# Designing a minibinder for A-type ATP synthase subunit F

The target is subunit F of the A-type ATP synthase from Candidatus Hadarchaeia, or possibly one domain of it.

Target sequence: MSYKIAVIGDPETVIGFSLAGVSHTHVYRDKNKALGQLEEFLNNREIGLILITHRVVESLGPEFHQVVGKKGLIPLVLKIPDKTGYSPEKDELSDLVRRSVGIEIPVKTEGE

Its site combines largely nonpolar strand residues (Ile5, Leu49, Leu76, Leu78, Ile80), a helix face from Glu12 to Ala20, and loop residues including Tyr3, Leu73 and Pro81. The 65-residue binder meets it mainly through helices 3 and 4.

Starting binder: DDLYEELLKKAGGDPEKFKELLIEAAEKKGPFVKSAAEYILKQYDPKDEKWVIAVRILADFLESN

Modelled complex:
């Protein structure tokens, strides 16, 4: 079982992956065309992994979730940083707040 | 031996060593592939089938290209 990778992103991201040998790419320019291409990649049985930049996902808005919401296990859709390194999960204050708010969920079970 | 299995053997069951070796392989494909590998491996959970599949697809790509 051999799967291919697809990439959706800004021009620099797509060029970088194309030079590395990725054959299924889409440069984001228009929301409706990008959603259509994403759906085509999702239906392509040769593609097992779709990489899409966080900024493009944000640009697609709620329709992104509608298109990918009908998931089986394959293909996997993974959000990646672009050349600027942007990722909403890179907010270290957000991570720190989550650990500090651990009081909320892992309440100390005193008496254990 | 494919690349995924080779790196598992080299890592000797150490998941951090496995990630380091895979990132080294990804670096040979340029900064975009390296950055994507780092990001994916940061979230990698070997007990989660979808992440094992994602990392195996990445390793196959790195070996073939």
């Amino acid at each position: 079982m051999s799967y291919k990778i697809a990439v959706i992103g800004d021009p620099e991201t797509v060029i970088g992956f194309s030079l590395a040998g990725v054959s299924h790419t889409h440069v984001y320019r228009d929301k409706n065309k990008a959603l259509g291409q994403l759906e085509e990649f999702l239906n392509n049985r040769e593609i097992g992994l779709i990489l899409i930049t966080h900024r493009v996902v944000e640009s697609l808005g709620p329709e992104f979730h509608q298109v990918v919401g009908k998931k089986g296990l394959i293909p996997l859709v993974l959000k990646i940083p672009d050349k600027t390194g942007y990722s909403p999960e890179k907010d270290e204050l957000s991570d720190l707040v989550r650990r500090s708010v651990g009081i909320e969920i892992p309440v100390k079970t005193e008496g254990e | 031996d494919d690349l995924y299995e080779e790196l598992l053997k080299k890592a000797g069951g150490d998941p951090e060593k496995f990630k380091e070796l895979l990132i080294e392989a990804a670096e040979k494909k340029g900064p975009f592939v390296k950055s994507a590998a780092e990001y994916i491996l940061k979230q990698y959970d070997p007990k989660d089938e979808k992440w094992v599949i994602a990392v195996r697809i990445l390793a196959d790509f790195l070996e073939s290209n």

All structures and binding effects here come from computation rather than measurement, and may be mistaken. Each mutant is made from, and compared with, the incumbent, the best design so far. Substitutions are always in the binder.

## 1. What does F32Y/I57V do?

Prediction: The mutant ranks lower. On helix 3, Tyr32 keeps phenylalanine's contacts with the target helix but loses target Lys83. On helix 4, the smaller Val57 retains isoleucine's partners. The binder shifts, and its Tyr39 loses a hydrogen bond to target Ser87. Either substitution could be responsible.

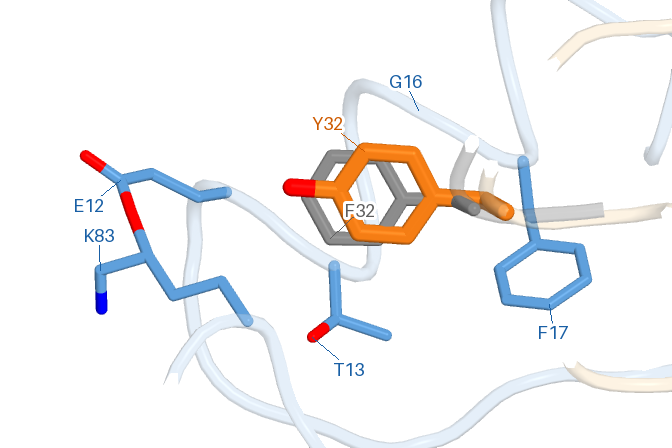
F32Y beside target Glu12, Phe17 and Lys83, with the old side chain gray, the new one orange and target residues blue. Dashes in these pictures mark polar contacts in a single prediction; a bond that most other predictions lack is treated as absent in the text.

## 2. How does I53V/I57L fare?

Prediction: Predicted binding is much weaker. On helix 4, Val53 still meets target Leu73, Ile74 and Leu76, but Leu57 loses target Ile5. The binder moves, rearranging helix 3's contacts. Both substitutions preserve nonpolar character, which suggests that side-chain shape matters here.

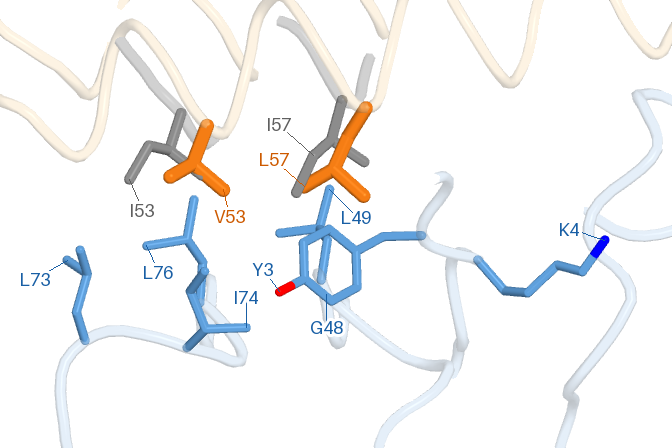
I53V and I57L with target Tyr3, Leu49, Leu73, Ile74 and Leu76.

## 3. What follows from K29Y?

Prediction: The substitution is computed to be unfavorable. Lys29, on helix 2, only grazes target Ala20, whereas tyrosine rests against it. This fuller contact does not explain the outcome.

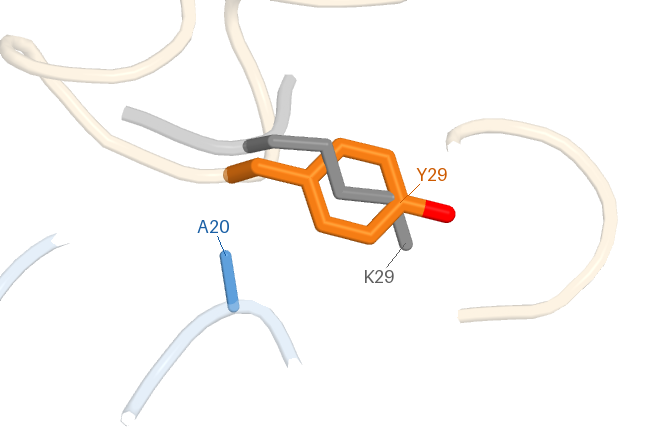
K29Y beside target Ala20.

## 4. How does I40L/I57L compare?

Prediction: It ranks far lower. Leu40, on helix 3, touches target Leu78 as isoleucine does, while Leu57 again loses target Ile5. The binder repositions, and its Tyr39 no longer bonds to target Ser87. Leucine's different branching may fit position 57 poorly, though I57L is not tested alone.

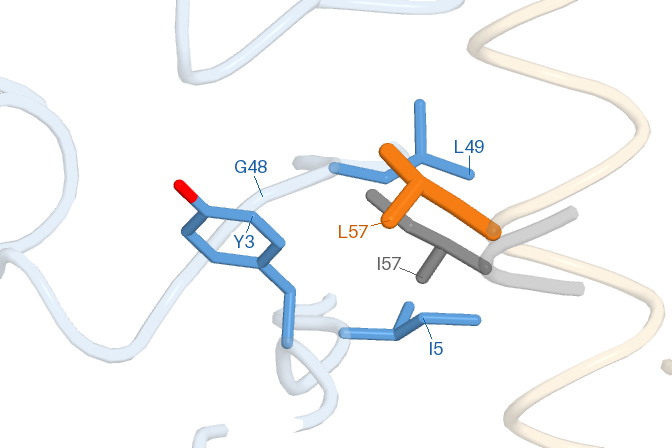
I57L with target Tyr3, Ile5, Gly48 and Leu49.

## 5. What is the effect of F32S?

Prediction: Predicted binding is about the same, and the incumbent stays. Serine keeps target Gly16 and Phe17 but gives up the ring's contacts with Glu12, Thr13 and Lys83. Binder Tyr39 also loses its bond to target Ser87. A large ring at 32 therefore seems dispensable.

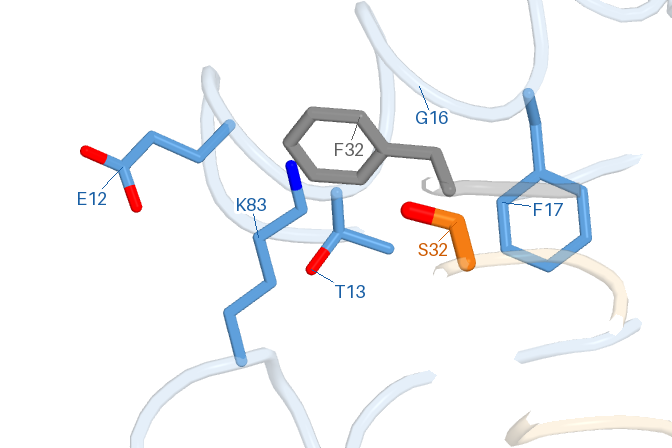
F32S with target Glu12, Thr13, Gly16, Phe17 and Lys83.

## 6. What happens with Y39F?

Prediction: The mutant ranks about level and is not kept. Removing the hydroxyl ends hydrogen bonds to target His54 and Ser87. The ring stays against target Pro81 and trades Ile80 for Leu78 and Asp95. The bonds may contribute little, or the new contacts may compensate.

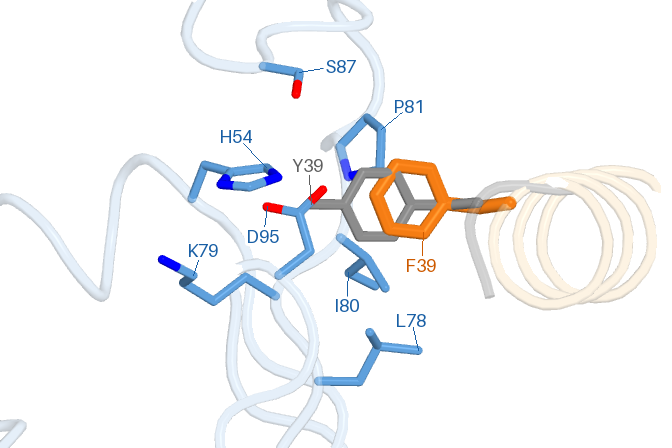
Y39F with target His54, Leu78, Pro81, Ser87 and Asp95.

## 7. What does F32K/I53F do?

Prediction: By the model, the mutant is about as likely to bind, so the incumbent remains. Lys32 lies along the target helix but loses Phe17 there. The bulkier Phe53 exchanges target Leu73 for Tyr3, keeping Ile74 and Leu76. Both may be tolerated, or their effects may cancel.

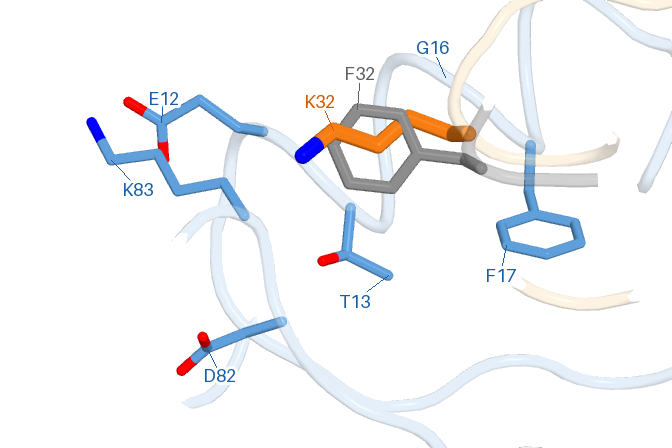
F32K with target Glu12, Thr13, Gly16 and Phe17.

## 8. How does K50R fare?

Prediction: Predicted binding is stronger, and this mutant becomes the incumbent. On helix 4, Lys50 touches target Leu76, while Arg50 reaches Leu73 as well. The charge is unchanged, so arginine's longer side chain and flat end may simply cover these leucines better.

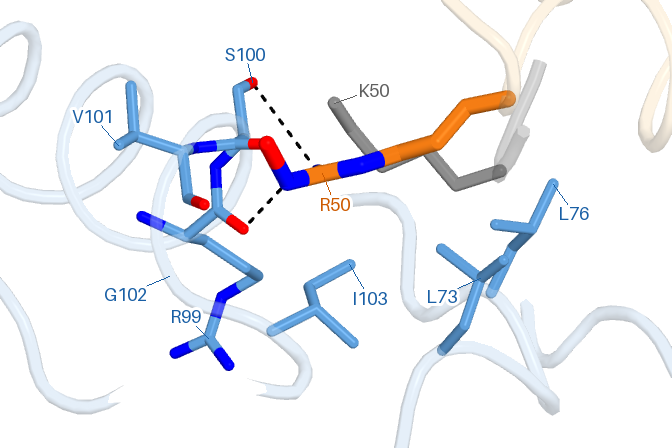
K50R near target Leu73 and Leu76, with the old binder overlaid on the new pose.

## 9. What follows from R56E?

Prediction: The mutant ranks lower than the new incumbent. Neither arginine nor glutamate at this helix 4 position makes lasting contact with the target, so contacts offer no explanation. The charge reversal might disturb the binder's own electrostatics.

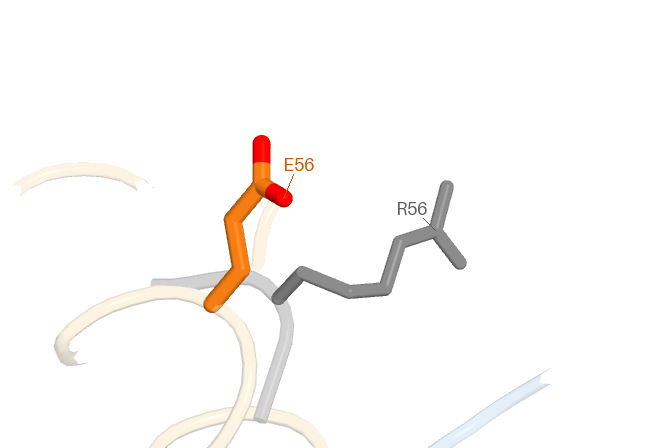
R56E, with no target residue near enough to draw.

## 10. How does Y39P/R50K compare?

Prediction: The pair is computed to be strongly unfavorable. In the incumbent, Tyr39 lies against target Leu78, Ile80 and Pro81 and hydrogen-bonds to the Lys79 backbone; proline merely brushes Lys79. Lys50 keeps both of arginine's partners, so reaching target Leu73 is not unique to arginine. The binder shifts, and its Ile53 loses target Leu76. Proline plausibly distorts helix 3, while undoing K50R may add to the cost.

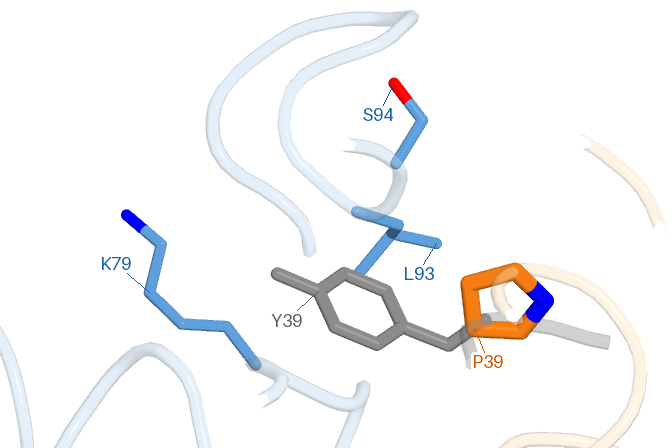
Y39P near target Lys79, Leu93 and Ser94, with the old binder overlaid on the new pose.

## 11. What is the effect of I40F/I53W?

Prediction: The model makes this mutant far less likely to bind. The incumbent's Ile40 meets target Leu49, Leu51 and Leu78, of which Phe40 keeps only Leu49. Trp53 gains target Tyr3 but loses Leu73 and Leu76. The binder is displaced, and its Ala36 leaves target Phe17. One or both rings may be too bulky.

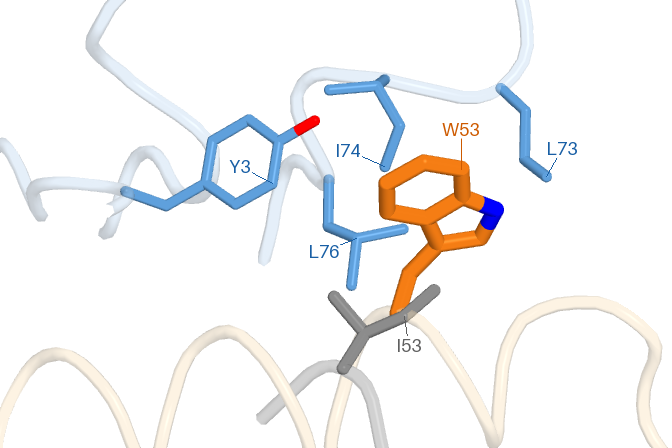
I53W with target Tyr3, Leu73, Ile74 and Leu76.

## 12. What happens with F61M?

Prediction: Predicted binding is far weaker. Phe61, on helix 4, spans target Ile5, Ala20, Gly21 and Val22, while methionine reaches only Ile5. A flexible nonpolar chain apparently cannot replace the broad ring on this patch.

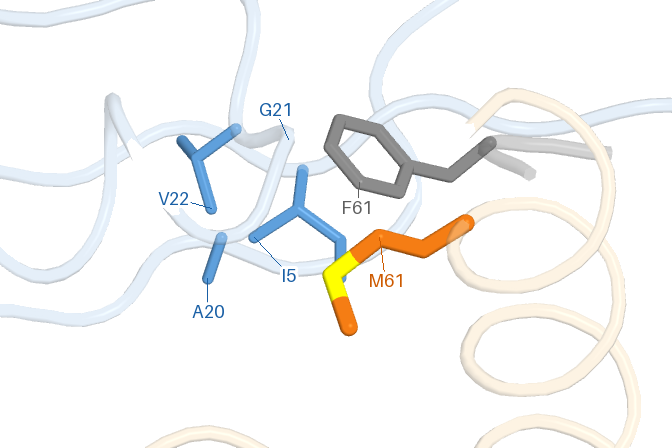
F61M with target Ile5, Ala20, Gly21 and Val22.

## 13. What does F32Y/Y39E do?

Prediction: The mutant ranks higher and becomes the incumbent, with Arg50 retained. Before the change, Phe32 touches target Gly16, Phe17 and Ala20; Tyr32 trades Ala20 for Glu12 and Thr13. Glu39 keeps target Ile80 and Pro81 but loses Leu78 and the Lys79 backbone bond. Greater polarity may suit these spots, but the contacts do not single out either substitution, and F32Y also appears in the lower-ranked first mutant.

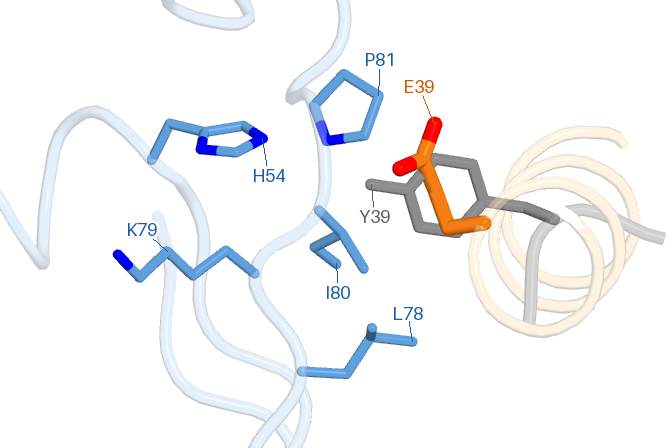
Y39E with target Leu78, Lys79, Ile80 and Pro81.

## 14. How does E39F/R50E fare?

Prediction: This combination ranks far lower. Both positions keep their partners, while Phe39 adds target Asp95 and Glu50 forms a salt bridge with target Arg98. Binder Asp48 also pairs with Arg98, and binder Gln43 leaves target Leu78 to hydrogen-bond with Asp95. These gains do not explain the drop, which may reflect giving up Arg50, Glu39 or both.

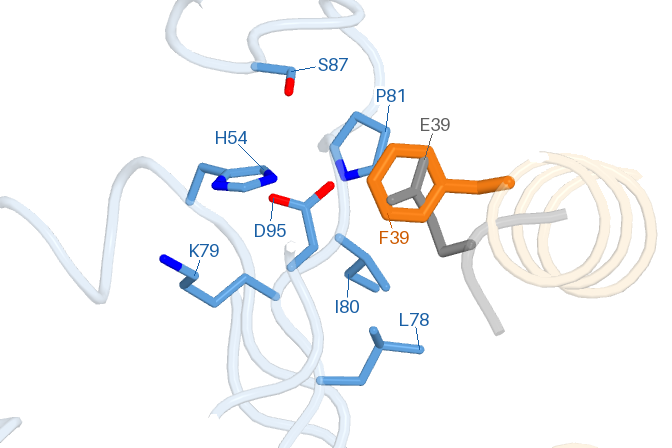
E39F with target Ile80, Pro81 and Asp95.

## 15. What follows from F61D?

Prediction: The substitution is computed to be highly unfavorable. Aspartate keeps target Ile5 but loses Ala20, Gly21 and Val22, while binder Tyr32 picks up target Lys83. As with methionine, lost coverage is the likely cause, perhaps compounded by a charge on a nonpolar surface.

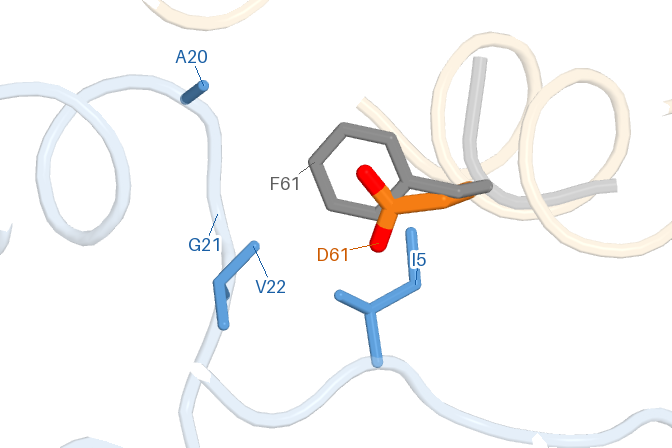
F61D with target Ile5, Ala20, Gly21 and Val22.

## 16. How does A36Y compare?

Prediction: Binding is much less likely, by the model. Ala36, on helix 3, touches only target Phe17. Tyrosine adds target Ile5, Leu49 and Leu51, but binder Tyr32 and Val33 lose target Glu12 and Phe17, respectively. The ring may crowd a space better suited to a methyl group.

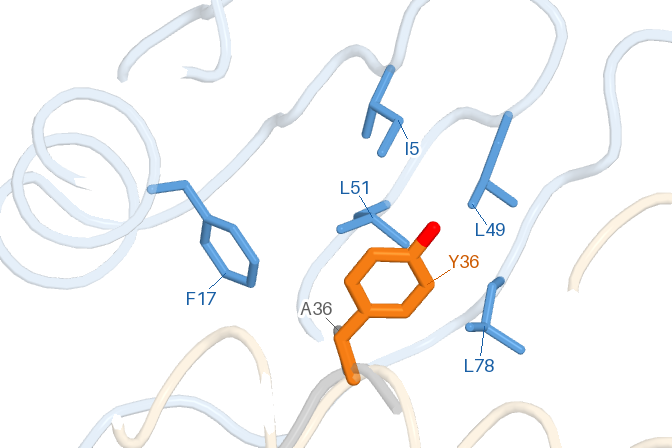
A36Y with target Ile5, Phe17, Leu49 and Leu51.

## The resulting design

The best design is mutant 13, carrying F32Y/Y39E/K50R. It ranks far higher than the start, and its interface is predicted with confidence.

Final binder: DDLYEELLKKAGGDPEKFKELLIEAAEKKGPYVKSAAEEILKQYDPKDERWVIAVRILADFLESN

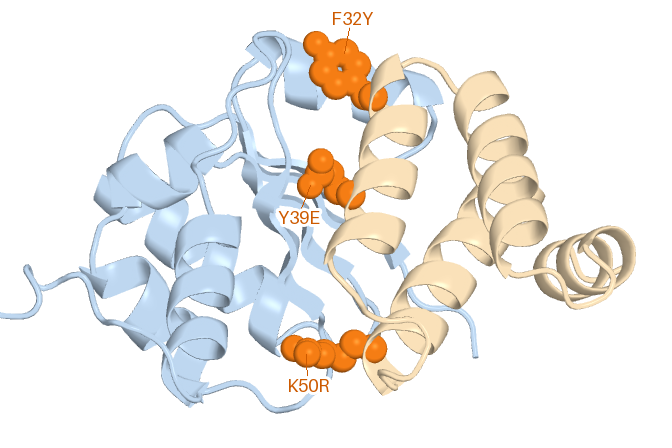
The final complex, with the target pale blue, the binder pale orange and the F32Y/Y39E/K50R side chains as orange spheres.

## What this target wants from a binder

The predictions favor a closely fitted, largely nonpolar interface. Single substitutions give the clearest support: a phenylalanine ring at binder position 61 over target Ile5 and Ala20 to Val22, a small alanine at 36 against target Phe17, and arginine at 50 across target Leu73 and Leu76. They also favor keeping binder Lys29 and Arg56.

Paired substitutions suggest retaining isoleucine at binder positions 40, 53 and 57 along the target's strands and loops. Positions 32 and 39 accept more variety, with tyrosine and glutamate favored together.

The predictions argue against removing the ring at 61 or adding one at 36. Less certainly, they also disfavor proline at 39, glutamate at 50, leucine at 57, and large rings at 40 and 53 together.